The binder covers a patch of its target where nonpolar helix side chains lie beside short strands and loops rich in acidic residues. The target is a putative Fe-S-cluster oxidoreductase from Archaeoglobales, possibly a single domain of it, and the binder is a 118-residue nanobody.

Target: MRIDCRIDGEFCGKCCYETEMPLSKSDIERITSLGYNESEFAVEVNGVKQLRNVDGRCFFLEDNICTIYPYRPEGCRIYPFIYDEERDRIIVDEICPKKDEIERSISHEEIKKIFNRLIRLIKEIYG

Starting nanobody: QVQLVESGGGLVQPGGSLRLSCVASGFTLSYYTMNWFRQAPGKEREFVAGVSSSGSSTYYADSVKGRFTVSRDDAKNTVYLQMNSLKPEDTGVYYCKRDQSGFTKSLWGQGTQVTVSS

Co-folded model of the target and the binder:
Amino acid sequence: MRIDCRIDGEFCGKCCYETEMPLSKSDIERITSLGYNESEFAVEVNGVKQLRNVDGRCFFLEDNICTIYPYRPEGCRIYPFIYDEERDRIIVDEICPKKDEIERSISHEEIKKIFNRLIRLIKEIYG
Amino acid sequence: QVQLVESGGGLVQPGGSLRLSCVASGFTLSYYTMNWFRQAPGKEREFVAGVSSSGSSTYYADSVKGRFTVSRDDAKNTVYLQMNSLKPEDTGVYYCKRDQSGFTKSLWGQGTQVTVSS
Repeated sequence: MRIDCRIDGEFCGKCCYETEMPLSKSDIERITSLGYNESEFAVEVNGVKQLRNVDGRCFFLEDNICTIYPYRPEGCRIYPFIYDEERDRIIVDEICPKKDEIERSISHEEIKKIFNRLIRLIKEIYG
Repeated sequence: QVQLVESGGGLVQPGGSLRLSCVASGFTLSYYTMNWFRQAPGKEREFVAGVSSSGSSTYYADSVKGRFTVSRDDAKNTVYLQMNSLKPEDTGVYYCKRDQSGFTKSLWGQGTQVTVSS
């Protein structure tokens, strides 16, 4: 399922404000291959690396557009789907303006694929 | 079962103190920013205090600055809220919240009642 992140013809960008998006080793390698130093875009907190914010927004956010969109972290690729540990399932983040549209259109097969993908990412990052 | 359980609430006179605890189960607390919120009768939940995952940053609502102190003990999977110089306006149900980590949903506790009354 492809999710259109545009509202009224412009990229939303809301998920890139105050983000604490954890990064896998593969995410870091992919982004450093573009020519960035890890210290520019990542911070380490309690053994977990995550996207750096500058002035309350992701280092890569410019004019509500991710400057590395095709190479963005896996968690950002899965977003707006997030893991609900209380119910052991994925949900659409409440801040996403397309939440209702996505929930109405997504199939059970897509949900299962996204769930498996997100669980693998969580295991890769937190171990 | 993932959960947050608050305790330490009660009835206290104005000017008094209480220490709230929030015990996390089923997940590692150290990966998450943790917050305290409160809800007075007839009002929306409001932010009170927060502590970053590393513990290096703390945040407070203007109404509680200088009176409340948030802290964490990750070895005990516990967050604390020390409340001093309590006022009747501090009355409400106090909730512990685990912030969303980018791709894991936020989590709320059940709350503990704090009543400040003469």

Every structure and binding outcome here comes from computation, and none from experiment. Residues are numbered sequentially along each chain, not by an antibody scheme. Mutations are always in the nanobody, and each mutant is compared with the template, the best design up to that point.

In CDR3, S101 grazes the target's E20 and Y126. What is the net effect of S101W on binding?

Prediction: A net loss. The mutant cannot be placed on the target with confidence, so its contacts are unknown. Tryptophan may be too bulky for this spot.

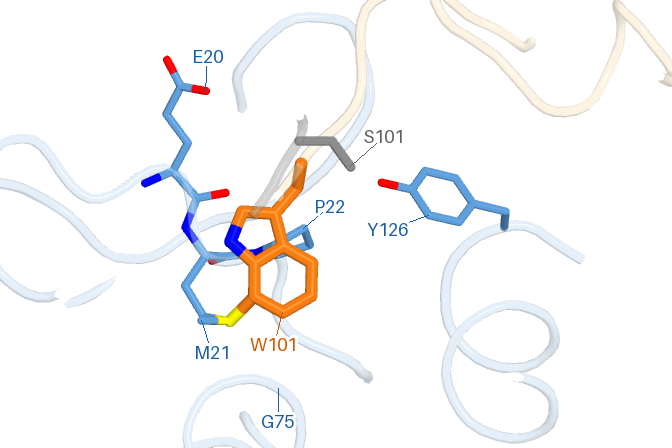
S101W beside target E20, M21, P22 and Y126, with the old side chain gray, the new one orange and target residues blue. Throughout, dashed lines are the polar contacts of just the one model drawn; the text counts only contacts that most of the models share.

Q100, also in CDR3, hydrogen-bonds to the target's D93. How does binding shift, if at all, with Q100W?

Prediction: It shifts downward, again with no reliable pose. A large, rigid ring probably cannot reach the aspartate as a slender glutamine does.

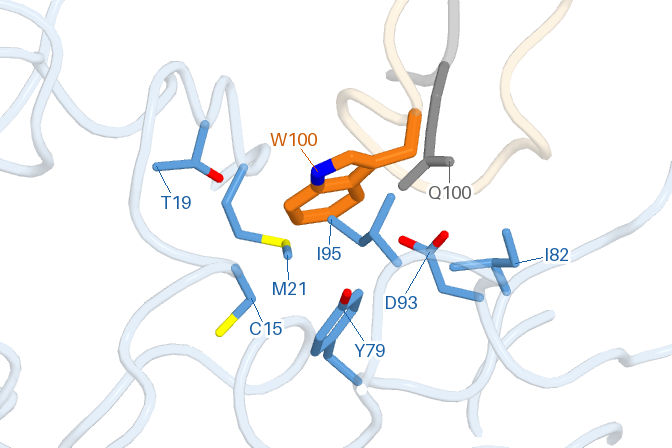
Q100W near target Y79, I82 and D93.

Y32 in CDR1 lightly touches the target's E85. How does Y32R compare with the template?

Prediction: It probably matches it, and the template stays. The arginine brushes target Y126 and forms no salt bridge with E85, which suggests a peripheral position.

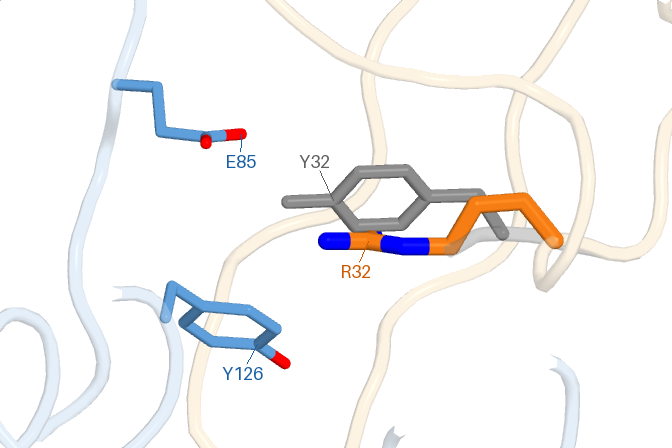
Y32R with target E85 and Y126.

Does S101G, which removes the side chain that grazes target E20 and Y126, push affinity up or down?

Prediction: Down, and no dependable pose emerges. Since both a larger and a smaller residue lose, serine may help shape the loop in a way its faint contacts do not reveal.

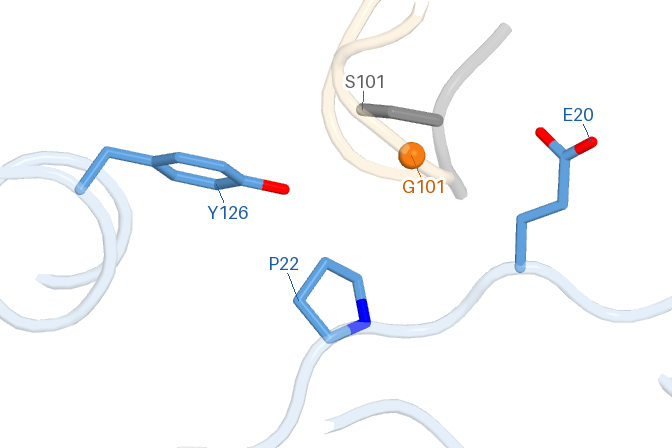
S101G near target E20, P22 and Y126.

F103 in CDR3 nestles among the target's M21, P22, L118, L121, I122, I125 and Y126, and its backbone hydrogen-bonds to that of Y83. What does F103M do to affinity?

Prediction: It raises it, and this mutant becomes the template. Methionine keeps the backbone bond and all those neighbors but M21, while binder K105 loses touch with target I82. Contacts alone do not explain the gain, but a flexible nonpolar chain may fit the pocket more comfortably than a ring.

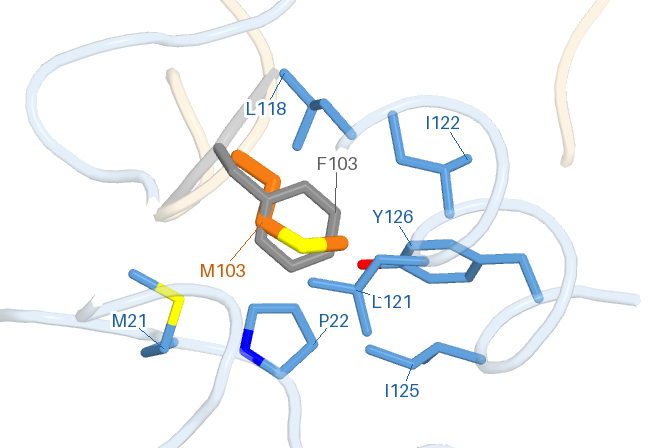
F103M among target P22, L118, L121, I122, I125 and Y126.

G102 in CDR3 makes a backbone hydrogen bond with the target's E20. What is the net effect of G102A?

Prediction: A large gain, and the mutation joins the template. The bond to E20 is no longer seen, but alanine rests against target M21. Its methyl group plausibly fills a small nonpolar gap while stiffening the loop.

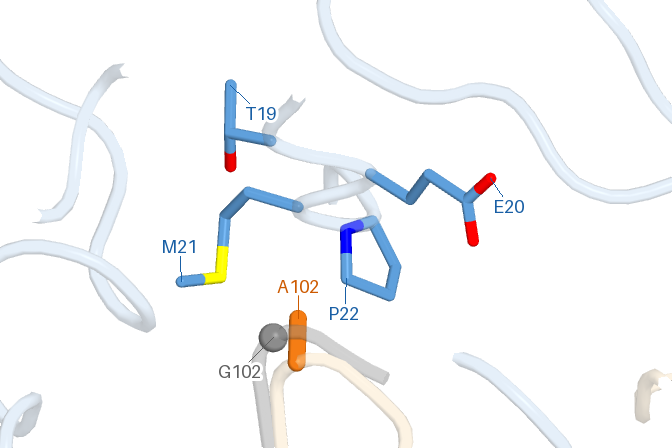
G102A beside target E20, M21 and P22.

Y31 in CDR1 lies against the target's V48 and Y126. S54 in CDR2 grazes N46, and T104 in CDR3 skims I82, Y83, E85 and I122. How does binding shift with Y31R+S54K+T104S?

Prediction: It shifts sharply downward. R31 keeps target Y126 but loses V48, K54 only brushes E44 and N46, and S104 no longer reaches I122. Nonpolar contact seems to be given up with no salt bridge in return, though no single mutation can be blamed.

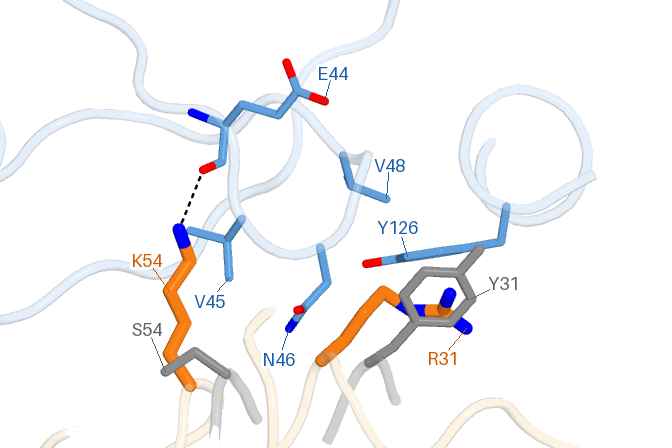
Y31R and S54K near target E44, N46, V48 and Y126.

L107 in CDR3 leans on the target's E86. How does L107I measure up to the template?

Prediction: It probably outperforms it, and I107 is carried forward. The contact with E86 is unchanged and offers no explanation. Isoleucine's branch near the backbone might favor an extended shape in this stretch.

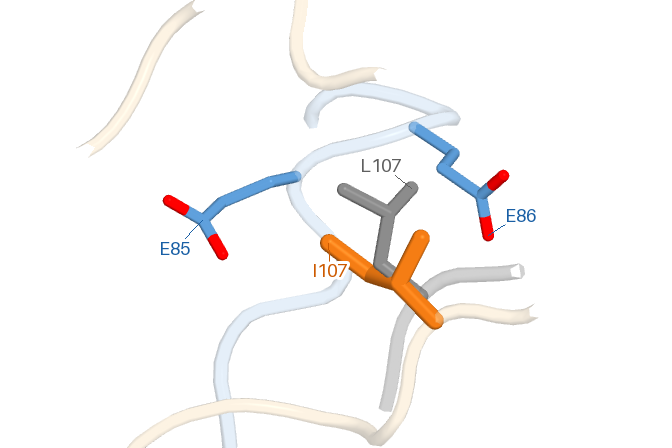
L107I with target E85 and E86.

D99 in CDR3 has no lasting contact with the target. Does D99E push affinity up or down?

Prediction: Neither, it seems, so the template keeps D99. Glutamate carries the same charge and likewise finds no steady partner.

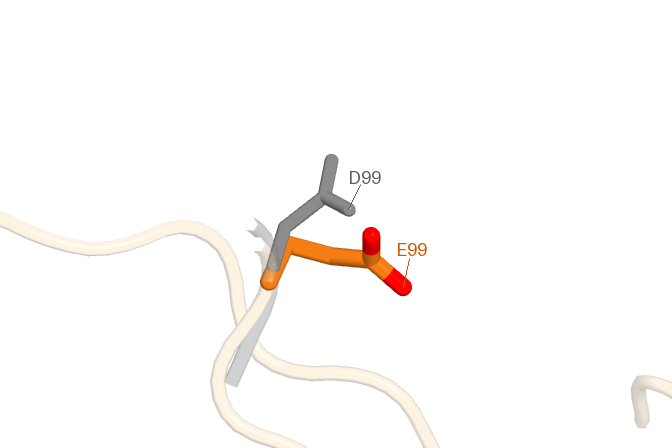
D99E, with no target residue close enough to be drawn.

In this template neither Y32 nor D99 holds a steady contact, while T104 skims the target's I82, Y83, E85 and I122. What does Y32F+D99E+T104L do to affinity?

Prediction: It raises it, and all three mutations enter the template. L104 settles against target Y83, E85 and I122, while F32 and E99 still make no steady contact and framework residue V2 loses target E86. Fuller packing at 104 is a plausible cause, since D99E alone is neutral, but Y32F may contribute too.

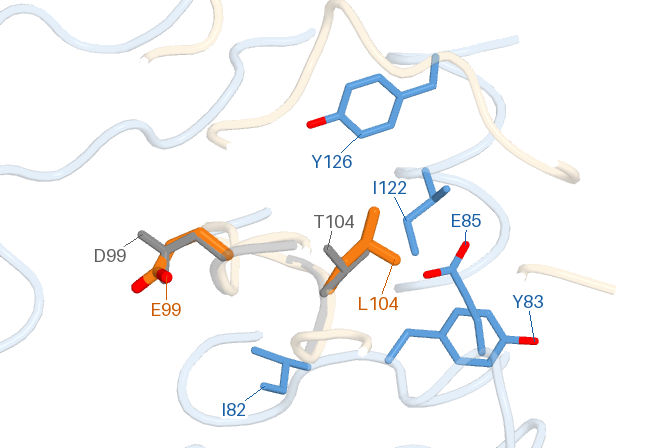
T104L and D99E, with target I82, Y83, E85, I122 and Y126.

Y31 rests on the target's V48 and Y126, and Q100 touches I82 while bonding to D93. K105 in CDR3 lies along D84 and I91, its backbone paired with Y83. What is the net effect of Y31L+Q100S+K105A?

Prediction: A net loss. L31 keeps the old partners and adds target N46, and A105 does likewise and adds I82. However, S100 only grazes I82 and D93, and binder S53 loses its backbone bond to N46. The missing hydrogen bonds may outweigh the new packing, though the mutations' effects cannot be separated.

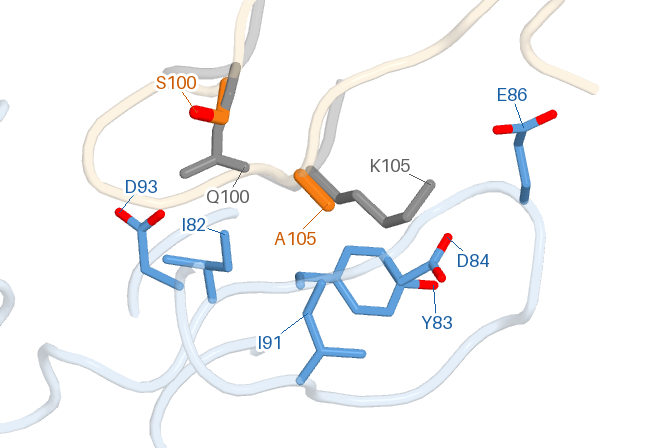
K105A and Q100S near target I82, Y83, D84, I91 and D93.

R98 in CDR3 forms a salt bridge with the target's E85, M103 fills the nonpolar pocket, and I107 touches E86. How does binding shift with R98Y+M103I+I107V?

Prediction: It drops steeply, and no trustworthy pose is found. Tyrosine cannot make a salt bridge, and branched isoleucine may fit the pocket poorly. Either could be responsible, as could the smaller valine.

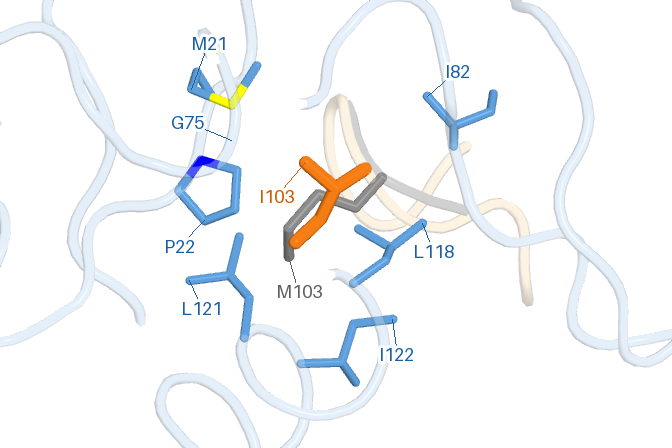
M103I among target M21, P22, L118, L121 and I122.

S30 in CDR1 makes a backbone hydrogen bond to the target's N46. How does S30T fare against the template?

Prediction: It probably matches it, so S30 stays. Threonine keeps the bond and adds some packing against N46, apparently too little to matter.

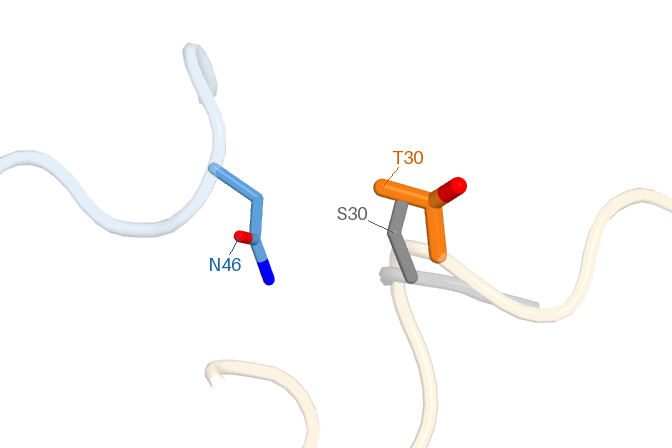
S30T beside target N46.

With S30 bonded to the target's N46, Y31 against V48 and Y126, and M103 in the pocket, does S30T+Y31T+M103E push affinity up or down?

Prediction: Far down, with no credible pose. S30T is neutral alone, so suspicion falls on the other two. Burying a charge among leucines and isoleucines is usually costly, and threonine offers less surface than tyrosine.

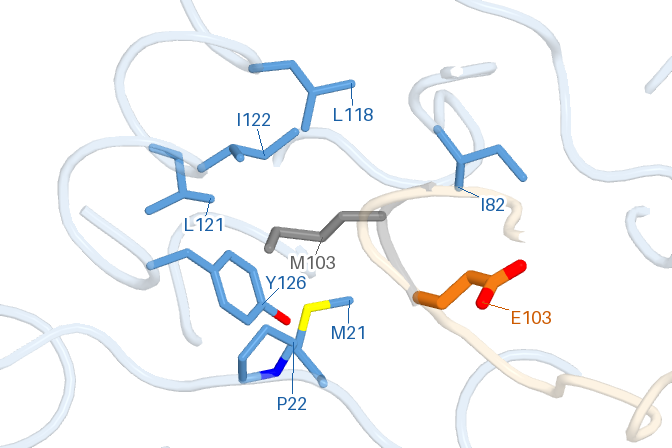
M103E among target P22, L118, L121, I122 and Y126.

S54 grazes the target's N46, Q100 touches I82 and bonds to D93, and I107 leans on E86. What does S54N+Q100K+I107N do to affinity?

Prediction: It lowers it greatly. Yet K100 forms a salt bridge with D93, N107 adds a hydrogen bond to E86, and N54 still brushes N46. Apart from the loss of I82 at position 100, the contacts give little reason for the drop. New polar pairs may fail to repay the cost of shedding water.

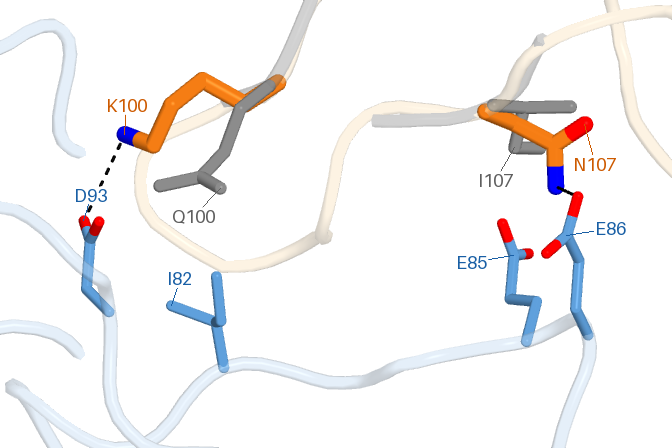
Q100K and I107N near target I82, E85, E86 and D93.

S53 in CDR2 bonds through its backbone to the target's N46, which S54 grazes, and L104 sits against Y83, E85 and I122. What is the net effect of S53Y+S54Q+L104F?

Prediction: A net gain, and the template takes all three. Y53 keeps the backbone bond, lies against target E20 and V45, and hydrogen-bonds to E20 and Q50. Q54 also bonds to E20 and touches V45, while F104 adds Y126 to leucine's partners. Elsewhere, binder V2 regains E86 and S30 moves snugly against N46. The longer side chains appear to reach unused surface, though the credit cannot be divided.

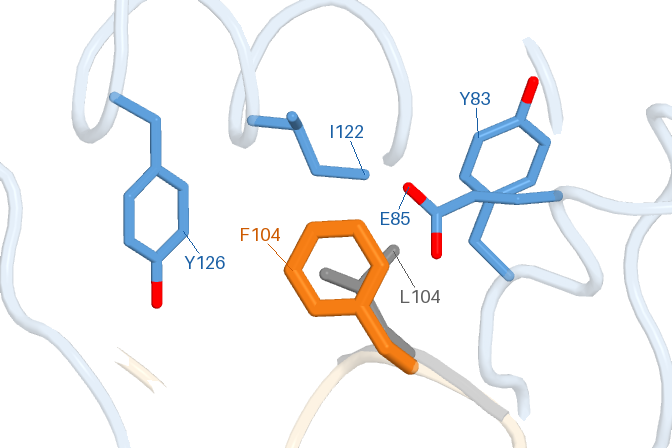
L104F with target Y83, E85, I122 and Y126.

M103 contacts the target's P22, L118, L121, I122, I125 and Y126, and its backbone pairs with Y83. How does binding shift with M103G?

Prediction: It shifts far downward. The backbone bond survives, but all the pocket contacts vanish. Binder A102 now touches target P22, while V2 loses E86, S30 its packing against N46, and Y53 its bond to E20. The empty pocket probably loosens the wider interface.

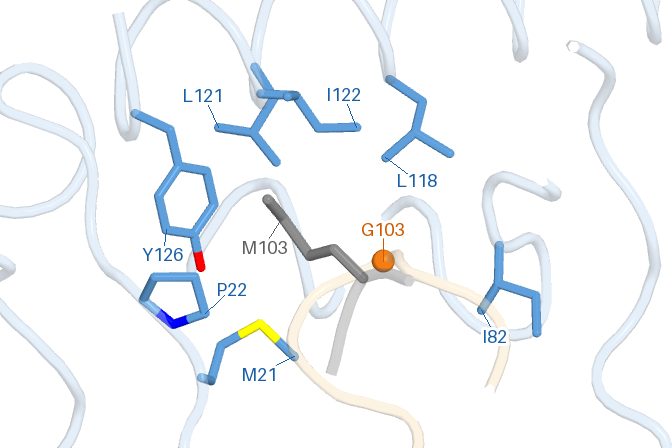
M103G among target P22, L118, L121, I122 and Y126.

The best design overall therefore carries Y32F+S53Y+S54Q+D99E+G102A+F103M+T104F+L107I. It is predicted to bind far better than the starting nanobody, with a confidently modelled interface.

Final nanobody: QVQLVESGGGLVQPGGSLRLSCVASGFTLSYFTMNWFRQAPGKEREFVAGVSYQGSSTYYADSVKGRFTVSRDDAKNTVYLQMNSLKPEDTGVYYCKREQSAMFKSIWGQGTQVTVSS

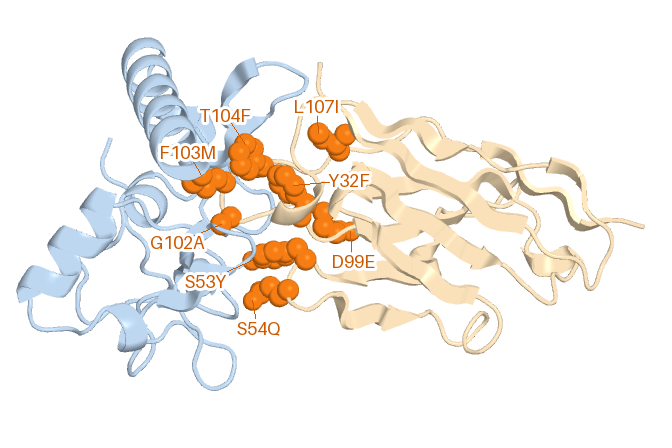
The whole final complex, with the target pale blue, the binder pale orange and the side chains that differ from the start as orange spheres.

For this target, the predictions favor an interface built around CDR3. Binder position 103 needs a nonpolar side chain for the pocket formed by target P22, L118, L121, I122, I125 and Y126, and methionine does best among those tried. Beside it, alanine at 102 covers target M21, and the favored designs have a large hydrophobic residue at 104 against Y83 and I122. The backbones of binder 103 and 105 pair with target Y83.

Around this core, the predictions favor keeping S101, glutamine at 100 for target D93, arginine at 98 for E85, and isoleucine at 107 by E86. Tyrosine at 31 covers target V48 and Y126, while tyrosine at 53 and glutamine at 54 extend the interface to E20 and V45. The support for positions 31, 53, 54, 98 and 104 comes only from combined mutations. The tested single changes at 30, 32 and 99 make little predicted difference.

The predictions argue against emptying the pocket, probably against placing a charge in it, and against tryptophan at 100 or 101 or glycine at 101. Although the surface is acidic, no mutant that adds a lysine or arginine improves predicted binding, so close nonpolar fit and well-placed hydrogen bonds look more useful than extra positive charge.